The surface this nanobody covers on Psb28, a photosystem II reaction center protein, is made mostly of strands, with part of a helix and the end of the chain alongside. It mixes charged side chains with hydrophobic patches. Every structure and binding effect described here is predicted by computation rather than measured.

Target: MTANKTAKIQFYEGTDEPVVPEIRLTRSKDGTSGQALFQFEKPQALSSITDGEITGMRMIDAEGEILTREVKVKFVDGEPIFLEAVYIWKSTSDFDRFMRFANSYAKSNGLGYSEKK

Starting binder: EVQLLESGGGEVQPGGSLRLSCAASGFTFSYYDMSWYRQAPGKQREWVSYIKSDGSTEYAESVKGRFTISRDNAKNTLYLQMSSLRAEDTAVYYCAKTFGWGGDGPGYEKFSVWGQGTLVTVKP

Numbering runs sequentially along each chain, without an antibody scheme. Mutations are always in the binder, and each step is compared with the reference, the best design so far.

Problem: What follows from threonine 98 to asparagine, glycine 107 to aspartate and lysine 110 to glycine? Thr98 grazes target Glu22, Gly107 grazes target Lys116 and Lys117, and Lys110 pairs backbones with target Ser114.

Solution: Predicted binding is slightly stronger, and this becomes the reference. The backbone bond, which needs no side chain, survives. Contacts change too little to explain the gain.

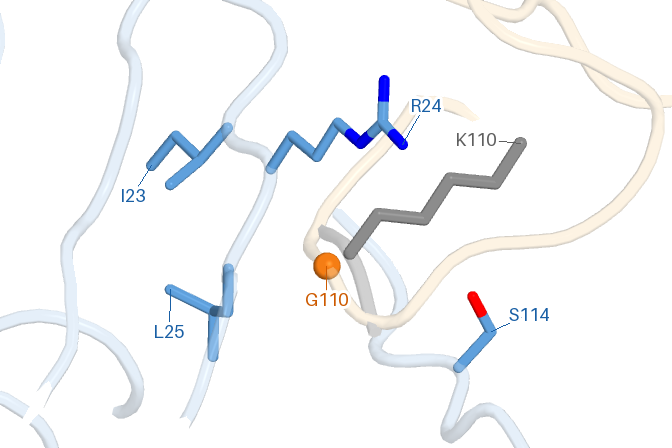
Lysine 110 to glycine near target Ile23, Arg24, Leu25 and Ser114, with the old side chain gray, the new orange and the target blue. Throughout, dashed lines are the polar contacts of just the one model drawn; the text follows the consensus of the predictions, so the two can differ.

Problem: Binder Pro106 has no lasting target contact. Does proline 106 to aspartate matter?

Solution: Predicted binding is essentially unchanged, and the reference stays. The aspartate finds no steady partner either.

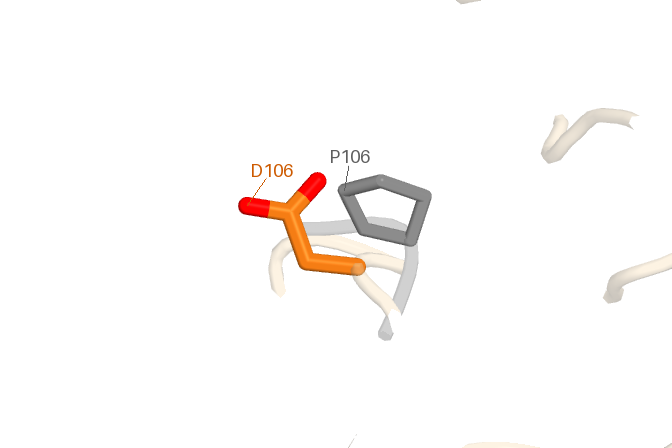
Proline 106 to aspartate, with no target residue close enough to draw.

Problem: What about tyrosine 31 to histidine, phenylalanine 99 to leucine and aspartate 104 to tyrosine? Tyr31 rests on target Glu41, Ile81 and Phe82; Phe99 covers target Glu22, Ile23, Arg24, Leu37 and Gln39; Asp104 forms a salt bridge with target Arg24.

Solution: The predicted effect is negative. His31 keeps only Glu41, Leu99 loses Ile23 and Leu37, and Tyr104 trades the salt bridge for hydrogen bonds. Reduced hydrophobic contact may contribute, though no mutation is isolated.

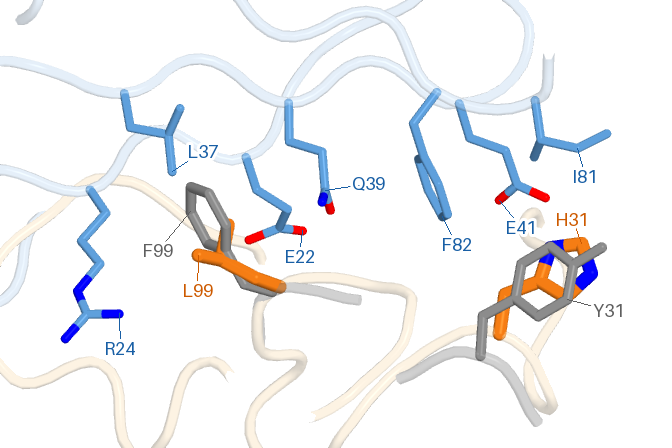
Phenylalanine 99 to leucine and tyrosine 31 to histidine, near target Glu22, Arg24, Glu41 and Phe82.

Problem: Binder Gly100 hydrogen-bonds through its backbone to target Gln39, while Pro106 lacks a partner. How do glycine 100 to proline and proline 106 to aspartate fare?

Solution: The predicted effect is neutral. Pro100 lies against target Gln39 and Phe82, perhaps offsetting the loss of that hydrogen bond and of binder Asp104's salt bridge.

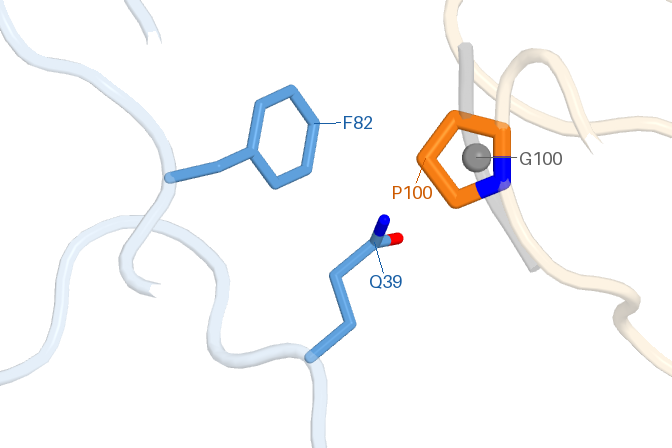
Glycine 100 to proline, beside target Gln39 and Phe82.

Problem: Binder Phe27 only brushes target Glu41. What does phenylalanine 27 to arginine do?

Solution: It is predicted to weaken binding greatly. Arg27 has no steady partner, binder Thr28 loses its backbone bond to Glu41, and binder Tyr31 leaves target Glu41 and Ile81. Phe27 probably supports the loop that positions them.

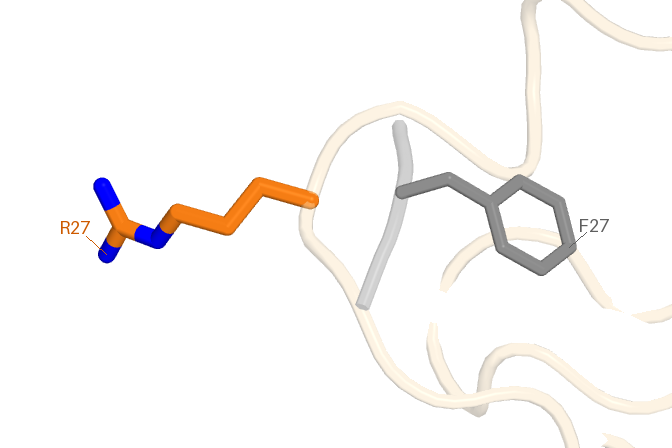
Phenylalanine 27 to arginine, with the old binder laid onto the new pose.

Problem: Binder Tyr31 and Phe99 cover the patches around target Phe82 and Ile23, respectively. What comes of tyrosine 31 to serine with phenylalanine 99 to leucine?

Solution: Predicted binding is far weaker, and no reliable bound arrangement emerges. Removing both rings plausibly strips away too much contact surface.

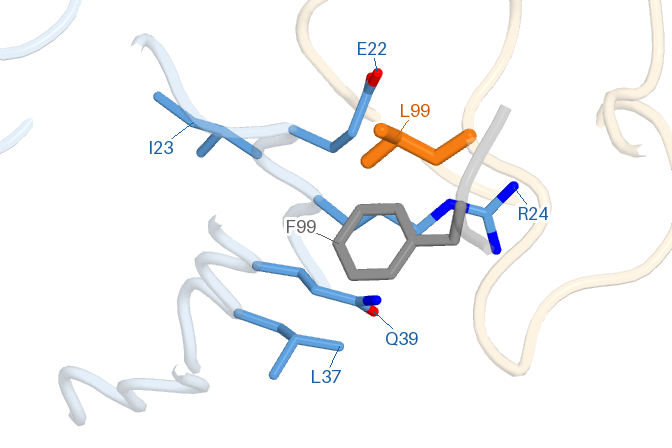
Phenylalanine 99 to leucine, with target Glu22, Ile23, Arg24, Leu37 and Gln39.

Problem: And phenylalanine 99 to asparagine, tryptophan 101 to leucine and aspartate 104 to proline? Phe99 and Asp104 both engage target Arg24; Trp101 touches target Val76 and Phe82, with a backbone bond to Lys74.

Solution: Predicted binding is reduced. Asn99 merely skims its patch, Leu101 keeps only Phe82, and Pro104 touches Arg24 without a salt bridge. Any of these losses could contribute.

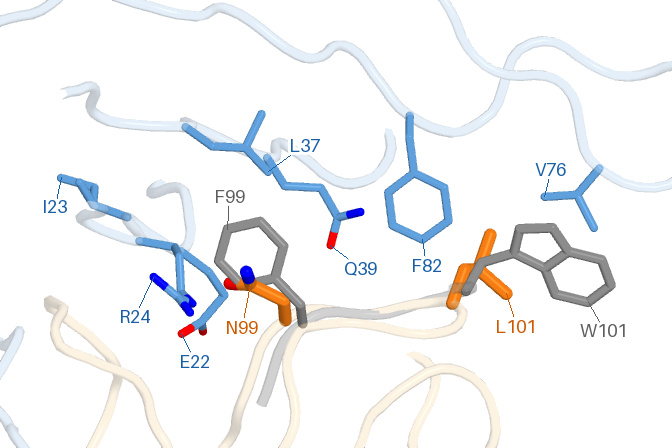
Phenylalanine 99 to asparagine and tryptophan 101 to leucine, near target Ile23, Arg24, Val76 and Phe82.

Problem: Binder Tyr31 meets target Glu41, Ile81 and Phe82. What is the effect of tyrosine 31 to phenylalanine?

Solution: Predicted binding stays about level. Phe31 keeps those partners, suggesting that the ring matters more than the hydroxyl.

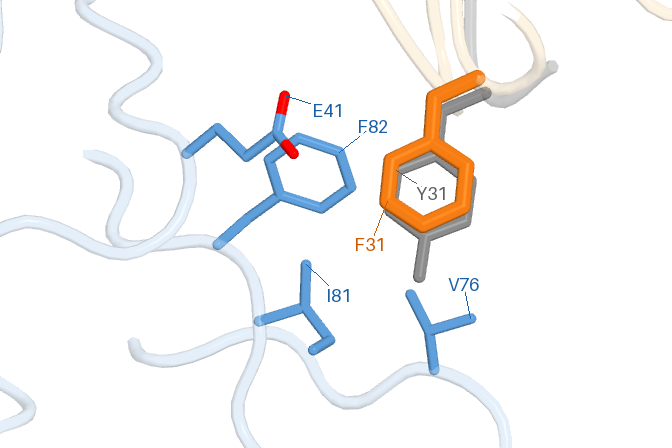
Tyrosine 31 to phenylalanine, among target Glu41, Val76, Ile81 and Phe82.

Problem: What follows from tyrosine 31 to tryptophan, tyrosine 108 to tryptophan and phenylalanine 111 to valine? Tyr31 sits by target Phe82, Tyr108 on target Arg24, and Phe111 among target Ile23, Met99, Ala102, Asn103, Ala106, Leu111 and Tyr113.

Solution: The predicted effect is strongly negative, leaving no trustworthy pose. Valine may underfill the largely hydrophobic pocket, though either bulky tryptophan could also interfere.

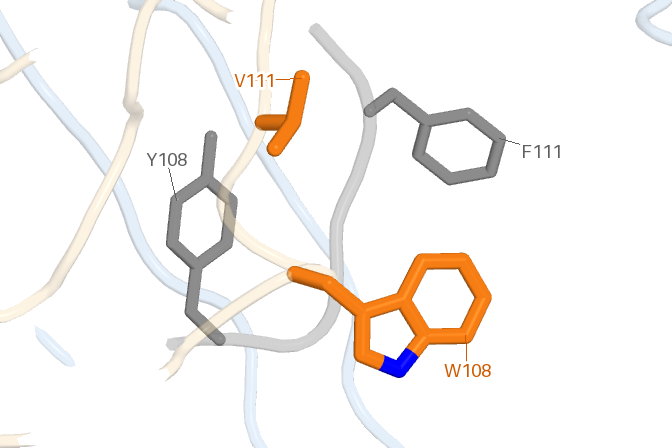
Phenylalanine 111 to valine and tyrosine 108 to tryptophan, with the old binder laid onto the new pose.

Problem: Binder Thr28 and Tyr32 hydrogen-bond to target Glu41, Tyr32 also touches target Phe82, and Asn98 grazes target Glu22. How do threonine 28 to arginine, tyrosine 32 to asparagine and asparagine 98 to histidine fare?

Solution: Together they are predicted to weaken binding. Arg28 gains salt bridges to target Glu41 and Glu79 but approaches the target's positive Lys42, while Asn32 hardly reaches the surface. Repulsion and lost ring contact may outweigh the bridges.

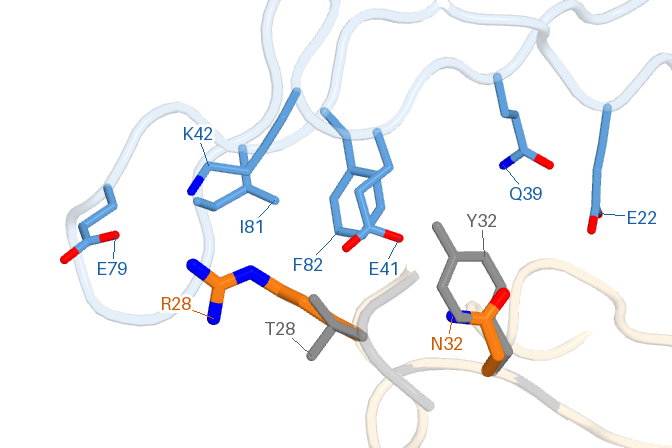
Threonine 28 to arginine and tyrosine 32 to asparagine, near target Glu41, Lys42, Glu79 and Phe82.

Problem: Binder Trp101 contacts target Lys74, Val76 and Phe82, and Pro106 has no partner. What about tryptophan 101 to leucine with proline 106 to aspartate?

Solution: Predicted binding is improved, and both enter the reference. Leu101 keeps those contacts, while binder Asp106, Trp47, Glu58 and Tyr108 engage target Lys116. Since Asp106 alone is neutral, leucine appears to make the difference here, perhaps letting the binder settle differently.

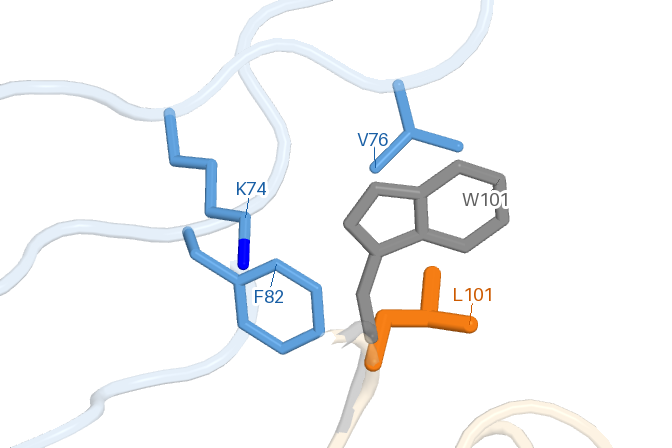
Tryptophan 101 to leucine, beside target Lys74, Val76 and Phe82.

Problem: Binder Gly100 still bonds to target Gln39. What does glycine 100 to proline do in this reference?

Solution: It is predicted to strengthen binding and is carried forward. Pro100 rests against target Gln39 and Phe82 and may stiffen the loop. The earlier, neutral Pro100 variant differs only in having Trp101, so the benefit seems to depend on its neighbor.

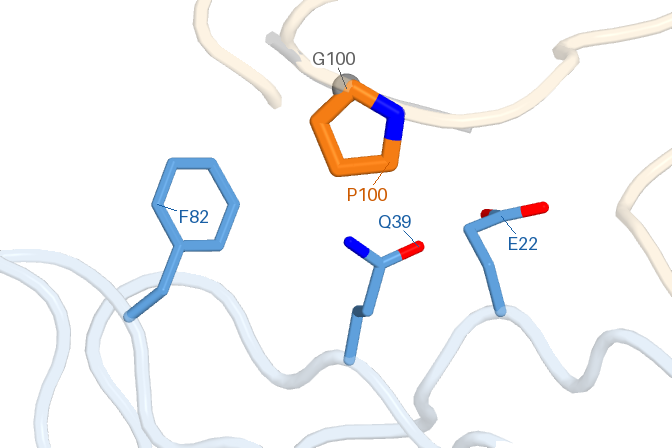
Glycine 100 to proline, with target Glu22, Gln39 and Phe82.

Problem: Binder Phe99 now lies on target Glu22, Ile23 and Arg24. How does phenylalanine 99 to aspartate fare?

Solution: Predicted binding is weaker. Asp99 forms a salt bridge with Arg24, which apparently cannot replace the ring's broad contact.

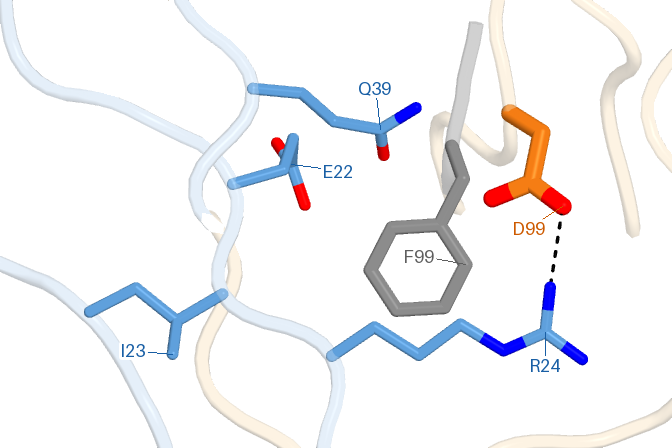
Phenylalanine 99 to aspartate, near target Glu22, Ile23, Arg24 and Gln39.

Problem: With binder Phe99 on that same patch and Gly110 pairing backbones with target Ser114, what do phenylalanine 99 to tryptophan and glycine 110 to lysine do?

Solution: Predicted binding is about the same, so the reference stays. Trp99 additionally reaches target Leu37, Phe38 and Gln39, and Lys110 adds contacts with target Arg24 and Ser114. Losses elsewhere, including binder Tyr31's contact with target Ile81, may cancel these gains.

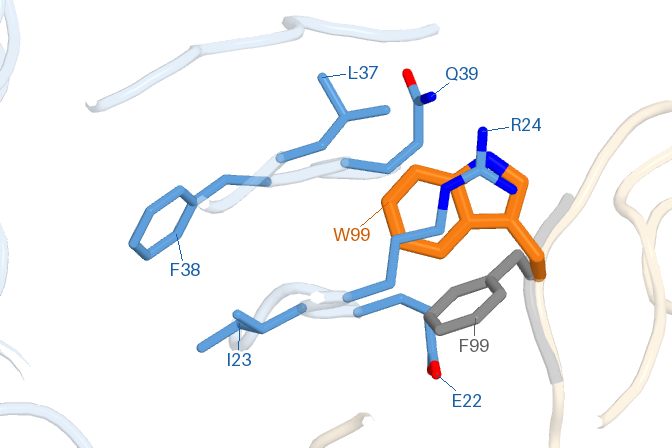
Phenylalanine 99 to tryptophan, near target Ile23, Arg24, Leu37, Phe38 and Gln39.

Problem: What about asparagine 98 to serine, glycine 105 to proline and serine 112 to histidine? Asn98 brushes target Glu22, Gly105 brushes target Lys116, and Ser112 pairs backbones with target Gly112.

Solution: The predicted effect is negligible. His112 keeps the pairing and adds a hydrogen bond to target Ser114, but binder Glu58 loses its salt bridge to Lys116, possibly an even trade.

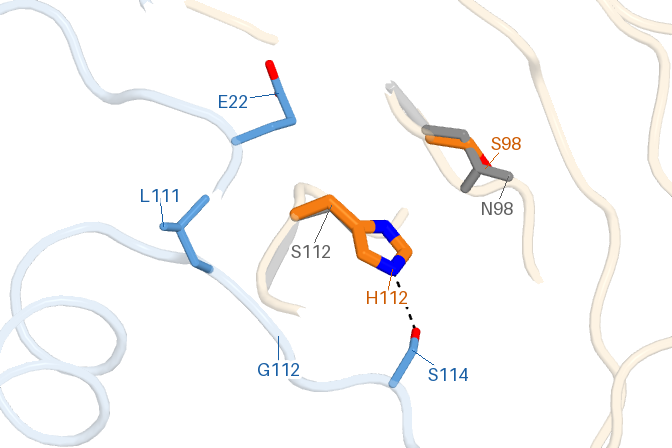
Serine 112 to histidine and asparagine 98 to serine, with target Glu22, Leu111, Gly112 and Ser114.

Problem: Binder Tyr31 now covers target Glu41, Val76, Ile81 and Phe82, and Leu101 touches target Lys74 and Phe82. What comes of tyrosine 31 to phenylalanine with leucine 101 to serine?

Solution: Predicted binding is reduced. Ser101 holds no steady contact, and Phe31 keeps only Glu41 and Phe82. Because Phe31 alone is neutral in an earlier reference, the small, polar serine is the likelier cause.

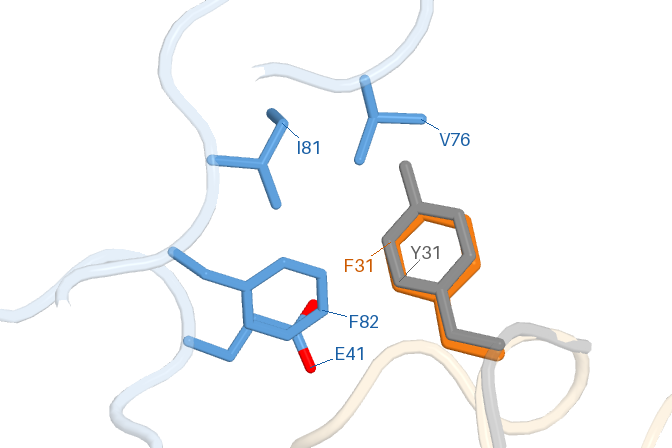
Tyrosine 31 to phenylalanine, beside target Glu41, Val76, Ile81 and Phe82.

Problem: Binder Phe99 touches target Glu22, Ile23 and Arg24. What does phenylalanine 99 to tryptophan do alone?

Solution: The predicted effect is negative. Trp99 again reaches farther, but binder Tyr31, Tyr37 and Trp47 lose contacts with target Ile81, Glu115 and Lys116, respectively. The larger ring may shift the binder, a cost that Lys110 seems to offset when present.

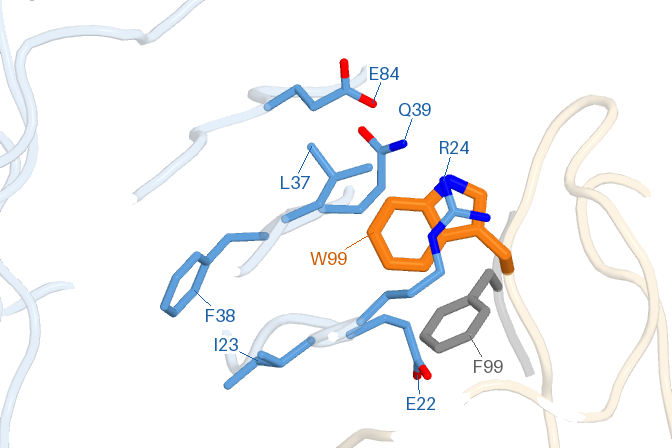
Phenylalanine 99 to tryptophan, among target Glu22, Arg24, Leu37, Phe38 and Glu84.

The best design, with far stronger predicted binding than the start, carries Asn98, Pro100, Leu101, Asp106, Asp107 and Gly110.

Final binder: EVQLLESGGGEVQPGGSLRLSCAASGFTFSYYDMSWYRQAPGKQREWVSYIKSDGSTEYAESVKGRFTISRDNAKNTLYLQMSSLRAEDTAVYYCAKNFPLGGDGDDYEGFSVWGQGTLVTVKP

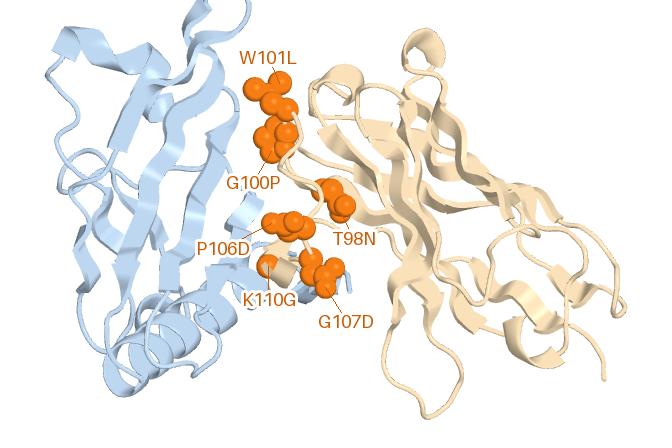
The final complex, with the target pale blue, the binder pale orange and the side chains that differ from the start as orange spheres.

What, then, does this target want? The predictions favor tyrosine or phenylalanine at binder position 31, with Thr28 and Tyr32 beside it at target Glu41 and Phe27 apparently supporting the loop. They favor phenylalanine at binder position 99, over target Glu22 to Arg24, followed by the compact, hydrophobic Pro100 and Leu101 against target Phe82.

In the modelled complex, binder residues 108 to 112 pair backbones with the target's strands, with Glu109 bridging to target Arg27 and Phe111 filling the pocket between strand and helix. Binder Lys97 pairs with target Glu22, while binder Trp47, Tyr50 and Glu58 gather around target Lys116.

The predictions disfavor designs that shrink the interface rings, put charge at binder position 27 or 99, or leave a small polar residue at 101. Enlarging position 99 alone is also disfavored, so an added contact should be weighed against what it displaces elsewhere.